# Design review: a nanobody against a YdhG-like domain-containing protein

Target, a YdhG-like domain-containing protein (possibly a single domain of it): MTDKKPFATIDEYISIFPADIQVILEKVRQAIHKAAPEAAETMSYAIPTFDLNGKHVVFFAGWKHHISLYPLPAGDEAFQQAIAHYKRAKGSIQFPLDKPIPYDLVVQIVTLLIKETPEKGS

Starting nanobody, numbered sequentially along the chain: EVQLVESGGGVVQPGRSLRLSCAASGFPFEYHYMHWVRQAPGKGLEWIGNIDDSGDTDYNPSLKSLVTISRDDSTNTLYLQMNSLRAEDTAIYYCARGVGYSGGNLELMDYWGKGTLVTVSS

The two are predicted to dock like this:
């Protein structure tokens, strides 16, 4: 029972999932890059992490029955209505794997996270 | 630094119930599956179950009727409720942090507590 770092890259993380889930996780990864083309990939807390301007902007994780994005931006009332039917946990939003993943919403979430991150002028 | 500290162990009489706690720090608790695993004297590790970020649990089928796992993300605490304890439930009980979709795969548990001893004895 030792402390191990199982993944150095997002590719390694995705590779442990079933093949159909790997496709979904790759699409989430690409939606994040669409919103943040200059973000660098890394692994923090053993999950996929995207860094911009020296800060962690967004994380995602795969689960048995859903995907989570962290953190959840505040956004405006229209955004809050758009996410109202998704489950939320502490600081996250969850997308069930038995339903289509809303990749355009993922792009919108990341866009808002960038806008709401301190030092957004750089 | 990741820390997992179990508590609540001790000597209990057969037929009684016991709730164990695991205090987590040094990482965003809500990013991970959390697991309970036990080791009886002279035996190998036995996975008890896990819980995801939305509270969905999965259990070792042989233990499912005896245990309940819960988590409190506001206090970063994992719980194991054990009911109708028997002598064979005497073991060291560990909490562990899971990475990716881990199921009962011990290789996908990257940080472990030091354990808390439960002794079921008259």
């Amino acid at each position: 029972m030792t402390d191990k770092k199982p993944f150095a890259t997002i590719d390694e993380y995705i590779s442990i999932f079933p093949a159909d889930i790997q496709v979904i996780l790759e699409k989430v990864r690409q939606a994040i890059h669409k919103a943040a083309p200059e973000a660098a990939e890394t692994m923090s807390y053993a999950i996929p992490t995207f860094d911009l301007n020296g800060k962690h902007v967004v994380f995602f994780a795969g689960w048995k029955h859903h995907i989570s994005l962290y953190p959840l931006p505040a956004g405006d009332e229209a955004f809050q209505q758009a996410i109202a039917h998704y489950k939320r946990a502490k600081g996250s939003i969850q997308f069930p794997l038995d339903k289509p993943i809303p990749y355009d919403l993922v792009v919108q979430i990341v866009t808002l996270l960038i806008k709401e991150t301190p030092e957004k002028g750089s | 630094e990741v820390q997992l500290v179990e508590s609540g162990g001790g000597v209990v009489q057969p037929g009684r119930s016991l709730r164990l706690s695991c205090a987590a720090s040094g990482f965003p608790f809500e990013y991970h599956y959390m697991h309970w695993v036990r080791q009886a004297p002279g035996k190998g590790l036995e996975w008890i179950g896990n819980i995801d970020d939305s509270g969905d649990t999965d259990y070792n089928p042989s233990l499912k009727s005896l245990v309940t796992i819960s988590r409190d993300d506001s206090t970063n605490t994992l719980y194991l409720q054990m009911n109708s304890l028997r002598a064979e439930d005497t073991a060291i009980y560990y909490c562990a942090r899971g990475v990716g979709y881990s199921g009962g795969n011990l290789e996908l548990m990257d940080y472990w507590g030091k354990g808390t001893l439960v002794t079921v004895s008259s």

All structures and binding effects described here were computed, and none should be taken as an experimental finding.

## 1. Asp53 to Ser

Mutating the nanobody's Asp53 to Ser, in CDR2, was flagged as possibly neutral for predicted affinity, and the starting nanobody remained the parent sequence. Asp53 had packed against target Trp63 and hydrogen-bonded to His66, Ser68, Tyr70 and Gln94. Serine kept only the Trp63 and His66 contacts. A new backbone hydrogen bond from binder Ser54 to target Lys87 may have compensated.

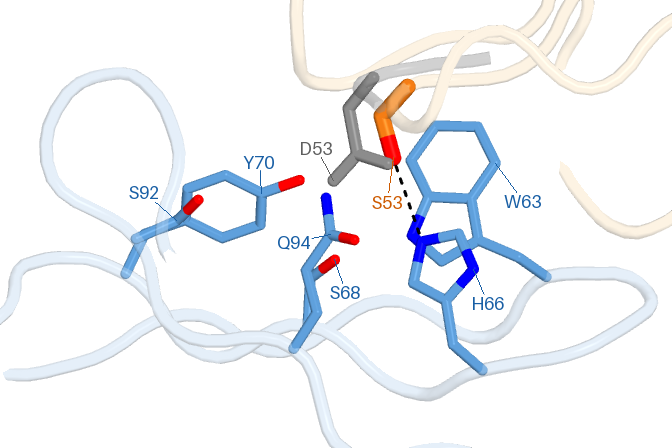
Asp53 to Ser near target Trp63, His66, Ser68, Tyr70 and Gln94, with the old side chain gray, the new one orange and target residues blue. Only one of the repeated predictions is pictured each time, with dashes for its possible hydrogen bonds; the discussion ignores those that don't recur across predictions.

## 2. His32 to Trp

Next to the parent sequence, the CDR1 variant His32 to Trp was predicted to bind far worse. Histidine had hydrogen-bonded to the backbone of target Tyr45. The mutant could not be placed reliably on the target, perhaps because the larger ring did not fit.

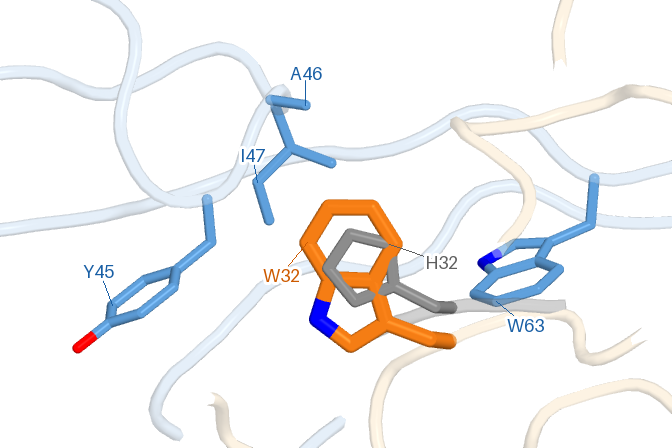
His32 to Trp with target Tyr45, Ala46, Ile47 and Trp63.

## 3. Asp53 to Val

Under Asp53 to Val, the modelled interface became much weaker. No dependable binding geometry emerged. Aspartate and serine had both hydrogen-bonded to target His66, which valine's side chain cannot do, suggesting that this site needed a polar group.

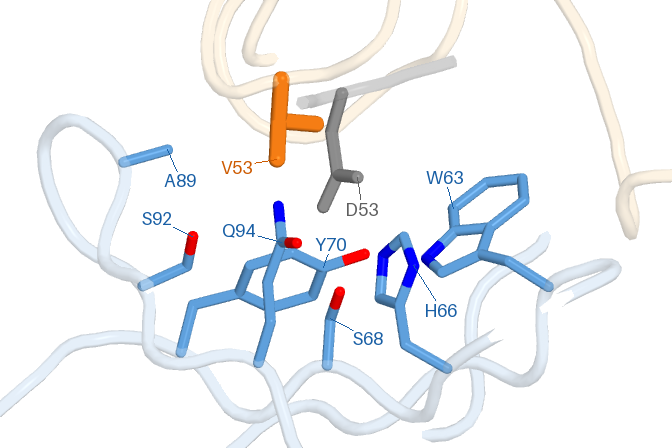
Asp53 to Val with target Trp63, His66, Ser68, Tyr70 and Gln94.

## 4. Tyr101 to Arg

Tyr101 to Arg, in CDR3, registered as making little difference to predicted affinity. Tyrosine had rested against target Phe17 and Lys64, while arginine kept only Phe17. Its long aliphatic stem may have stood in for the ring there.

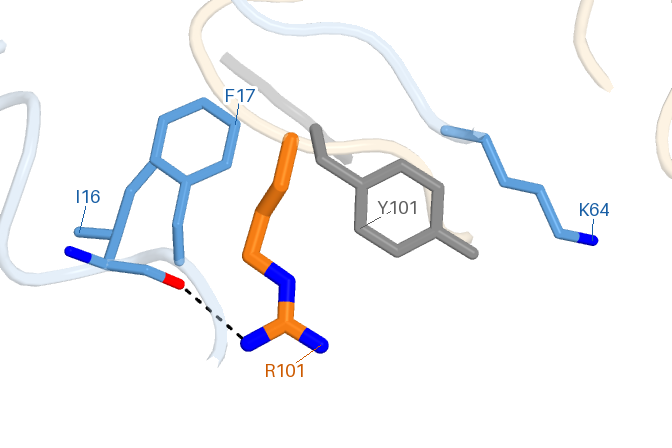
Tyr101 to Arg with target Ile16, Phe17 and Lys64.

## 5. Tyr31 to Phe and Tyr33 to Leu

The design combining Tyr31 to Phe and Tyr33 to Leu, both in CDR1, was predicted to bind about as well as the parent sequence and was not adopted. Phe31 retained target Ile47 and Tyr70 but lost Tyr45 and Phe59. Leu33 stayed against target Trp63 without tyrosine's hydrogen bond to the Lys64 backbone. This design alone could not separate the two effects.

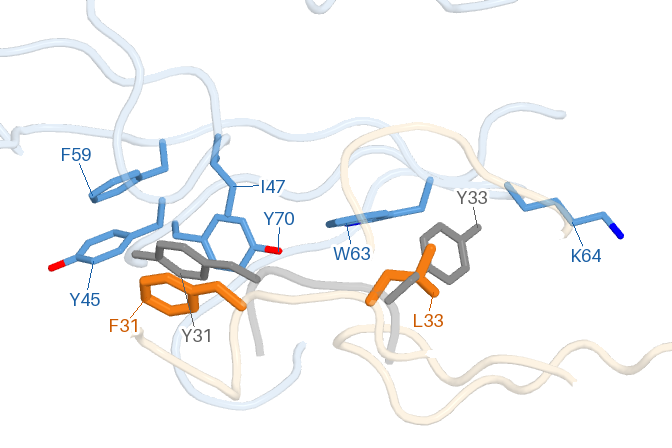
Tyr31 to Phe and Tyr33 to Leu with target Tyr45, Ile47, Phe59, Trp63, Lys64 and Tyr70.

## 6. Pro28 to Ser

With Pro28 to Ser in CDR1, the computed interface weakened. Proline had packed against target Tyr45, which serine only grazed, and binder Tyr31 lost target Phe59. The proline ring probably supplied a nonpolar surface and may also have steadied the loop.

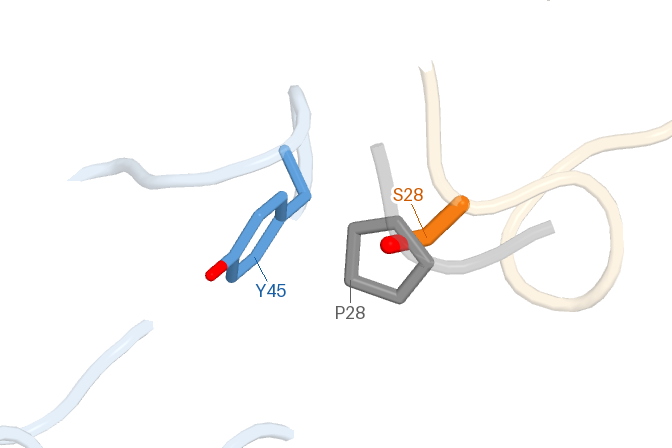
Pro28 to Ser with target Tyr45.

## 7. Tyr33 to Leu

Tyr33 to Leu alone was flagged as a predicted affinity gain, and this design became the parent sequence. Leucine again kept target Trp63 and gave up the bond to Lys64. Binder His32 gained packing against target Ile47, and binder Tyr31 a backbone hydrogen bond to target Tyr70, although contacts with target Tyr45, Lys90 and Gln94 were lost. The smaller side chain may have let CDR1 settle better. By implication, Phe31 had offset this benefit in design 5.

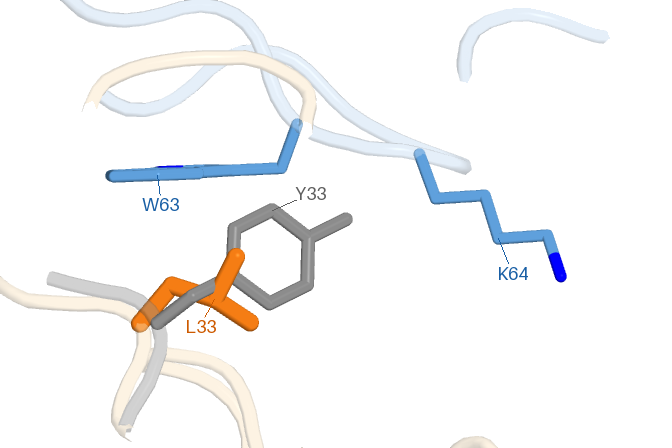
Tyr33 to Leu with target Trp63 and Lys64.

## 8. Gly100 to Pro

Compared with the new parent sequence, the CDR3 variant Gly100 to Pro was expected to bind worse. Glycine had lightly brushed target Tyr13, Phe17, Gly62 and Trp63. Proline packed against target Ala61 and Trp63, but binder Tyr31 lost its backbone bond to target Tyr70. The added bulk or restricted backbone may have outweighed the new packing.

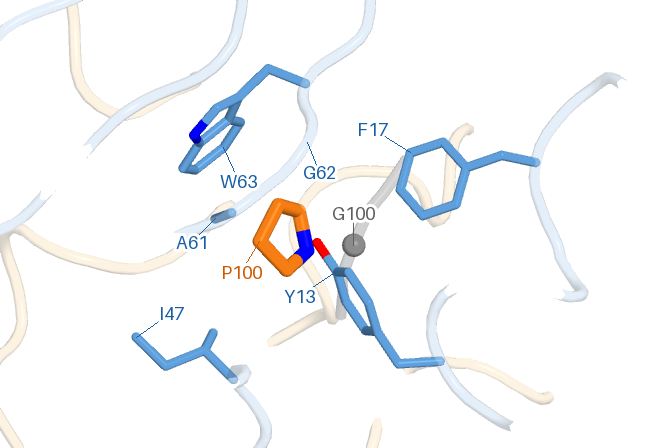
Gly100 to Pro with target Tyr13, Phe17, Ala61, Gly62 and Trp63.

## 9. Tyr31 to Met

Under Tyr31 to Met, the modelled interface grew stronger, and the mutation joined Leu33 in the parent sequence. Methionine touched the same target residues, Ile47, Phe59 and Tyr70, without the backbone bond to Tyr70. The contacts did not explain the gain, though a flexible chain may have fitted this hydrophobic patch better than a rigid ring.

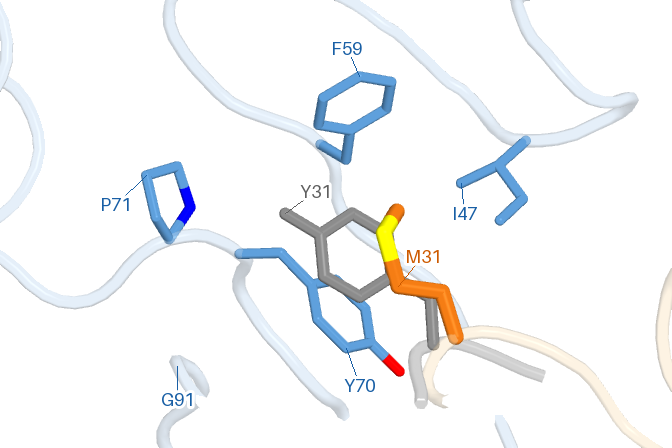
Tyr31 to Met with target Ile47, Phe59 and Tyr70.

## 10. Gly103 to Ser and Glu107 to Gln

Gly103 to Ser and Glu107 to Gln, made together in CDR3, registered a gain in predicted affinity, and both were carried forward. Neither position had a stable contact with the target before or after. Altered loop flexibility or the removal of a negative charge could have contributed, but neither mutation was tested alone.

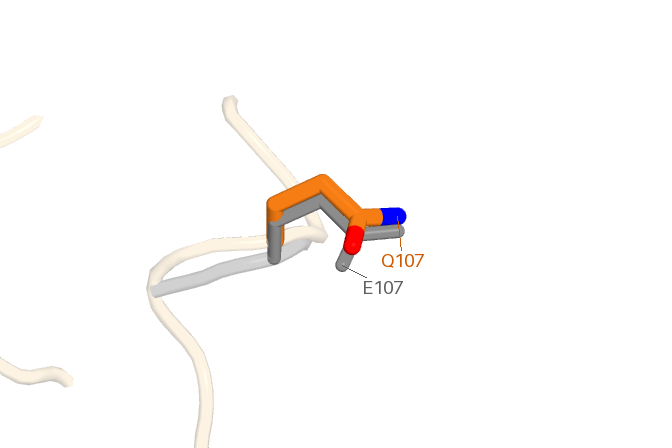
Glu107 to Gln, with no target residue near enough to be drawn.

## 11. Met31 to Leu

Relative to the updated parent sequence, the Met31 to Leu variant was predicted to bind less well. Leucine kept target Ile47 and Tyr70 but lost Phe59, and the binder's framework Asp73 lost its backbone hydrogen bond to target Lys90. The shorter, branched chain apparently covered the patch less fully.

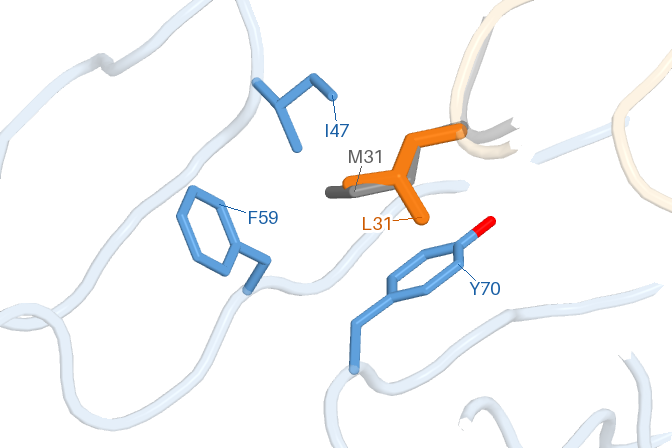
Met31 to Leu with target Ile47, Phe59 and Tyr70.

## 12. Met31 to Phe and Asn105 to Asp

With Met31 to Phe and Asn105 to Asp, the computed interface became far weaker. As in design 5, Phe31 met target Ile47 and Tyr70 but missed Phe59. Binder position 105, in CDR3, made no lasting contact in either form. A poorer fit at position 31 was plausible, but the added charge could have shared responsibility.

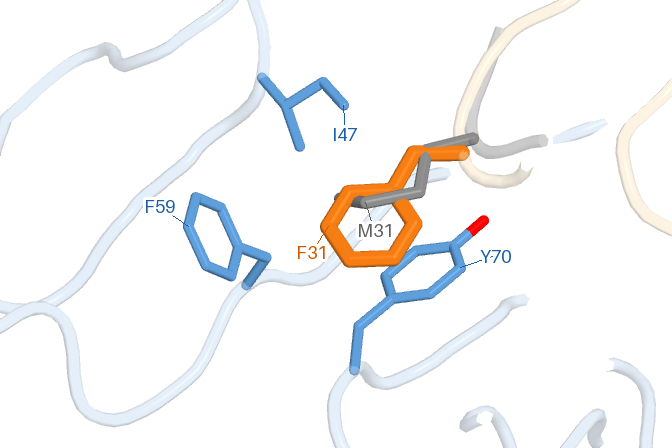
Met31 to Phe with target Ile47, Phe59 and Tyr70.

## 13. Gly100 to Asp

Gly100 to Asp was flagged as a large loss of predicted affinity. Glycine had lain close to target Phe7, Tyr13, Ile16, Phe17 and Trp63. Aspartate only skimmed Ile16 and Trp63, and binder Leu108 lost target Phe7. A carboxylate was probably costly in such nonpolar surroundings.

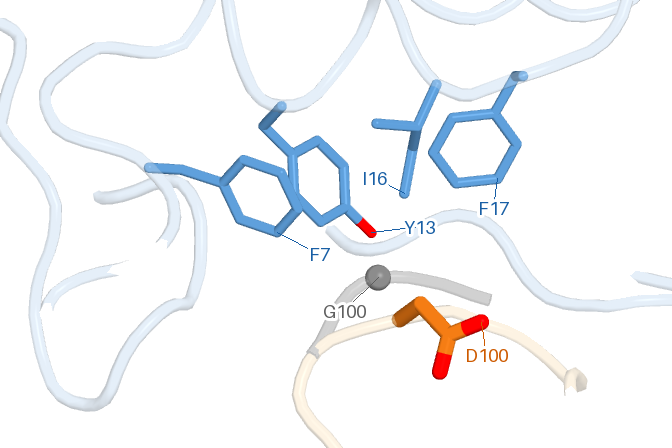
Gly100 to Asp with target Phe7, Tyr13, Ile16 and Phe17.

## 14. Gly100 to Phe

Next to the parent sequence, the Gly100 to Phe variant was modelled as a weaker binder. The ring replaced glycine's glancing contacts with packing against target Ile16 and Phe17, but binder Asp52 lost target Trp63. Since proline, aspartate and phenylalanine all fell short, the position seemed to need glycine's small size or backbone freedom.

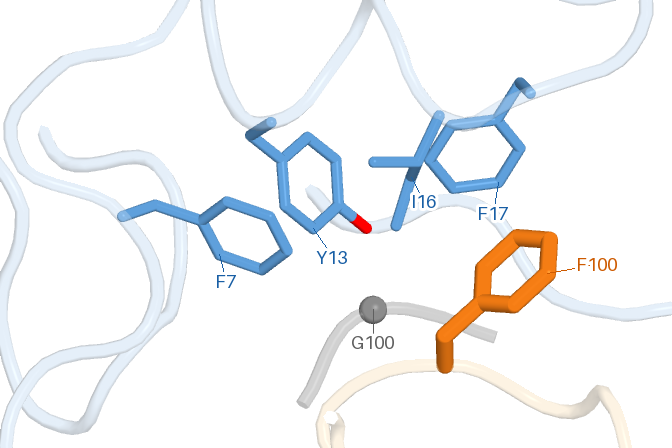
Gly100 to Phe with target Phe7, Tyr13, Ile16 and Phe17.

## 15. Asp110 to Ala

Under Asp110 to Ala, in CDR3, the predicted interface weakened. Aspartate had made only faint contact with target Lys4, Pro6 and Ala46. Alanine packed against Lys4, while binder Val99 traded target Ala46 for Tyr13 and Ile16. A shifted loop or lost attraction to the lysine might have been the cause.

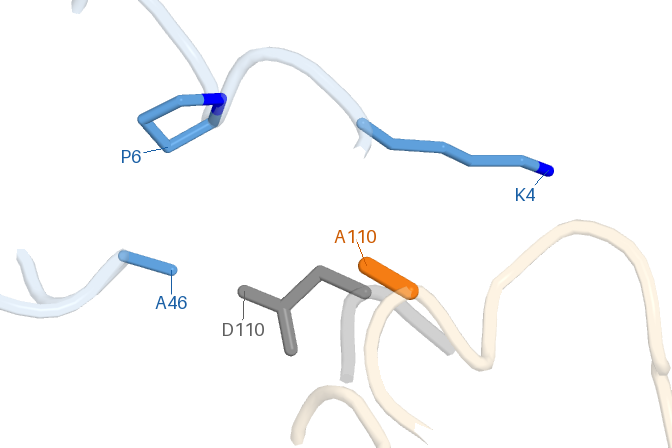
Asp110 to Ala with target Lys4, Pro6 and Ala46.

## 16. Asp52 to Glu

Asp52 to Glu, in CDR2, came out as roughly neutral for predicted affinity and was not kept. Glutamate preserved the packing against target Trp63 and added a hydrogen bond to the Lys64 backbone. Meanwhile, binder Tyr101 lost target Phe17 and binder Trp112 lost target Met1, possibly cancelling any benefit.

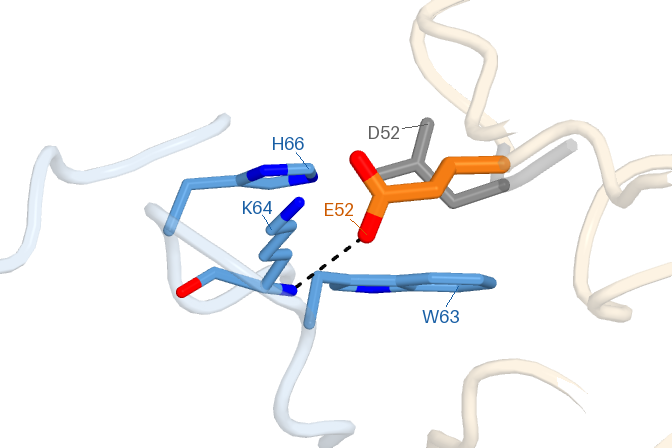
Asp52 to Glu with target Trp63, Lys64 and His66.

## The resulting design and what the predictions favored

Design 10 was the best overall, carrying Tyr31 to Met, Tyr33 to Leu, Gly103 to Ser and Glu107 to Gln. It was predicted to bind far better than the starting nanobody, with a confidently modelled interface.

Final sequence: EVQLVESGGGVVQPGRSLRLSCAASGFPFEMHLMHWVRQAPGKGLEWIGNIDDSGDTDYNPSLKSLVTISRDDSTNTLYLQMNSLRAEDTAIYYCARGVGYSSGNLQLMDYWGKGTLVTVSS

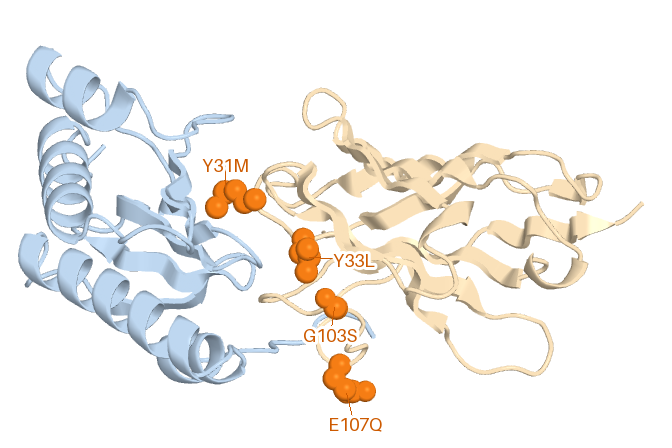
The whole final complex, with the target pale blue, the nanobody pale orange and side chains that differ from the start as orange spheres.

In the binder's CDR1, the predictions favored Pro28 against target Tyr45, His32 bonded to that residue's backbone, and an aliphatic Leu33 against target Trp63. Flexible, unbranched Met31 best suited the target patch of Ile47, Phe59 and Tyr70.

In CDR2, they favored a small hydrogen-bonding side chain, Asp or Ser, at position 53 facing target His66, and accepted Asp or Glu at position 52. Binder Asp58 formed a salt bridge with target Lys64 but was never varied.

In CDR3, they favored keeping Gly100 and Asp110 and adding Ser103 and Gln107 as a pair, while position 101 tolerated Tyr or Arg. Binder Val99 and Leu108, also never varied, together covered target Phe7, Ile16 and Ala46.

The predictions argued against serine at binder position 28, leucine and probably phenylalanine at 31, tryptophan at 32, valine at 53, alanine at 110, and rigid, bulky or acidic residues at 100, even where these added packing.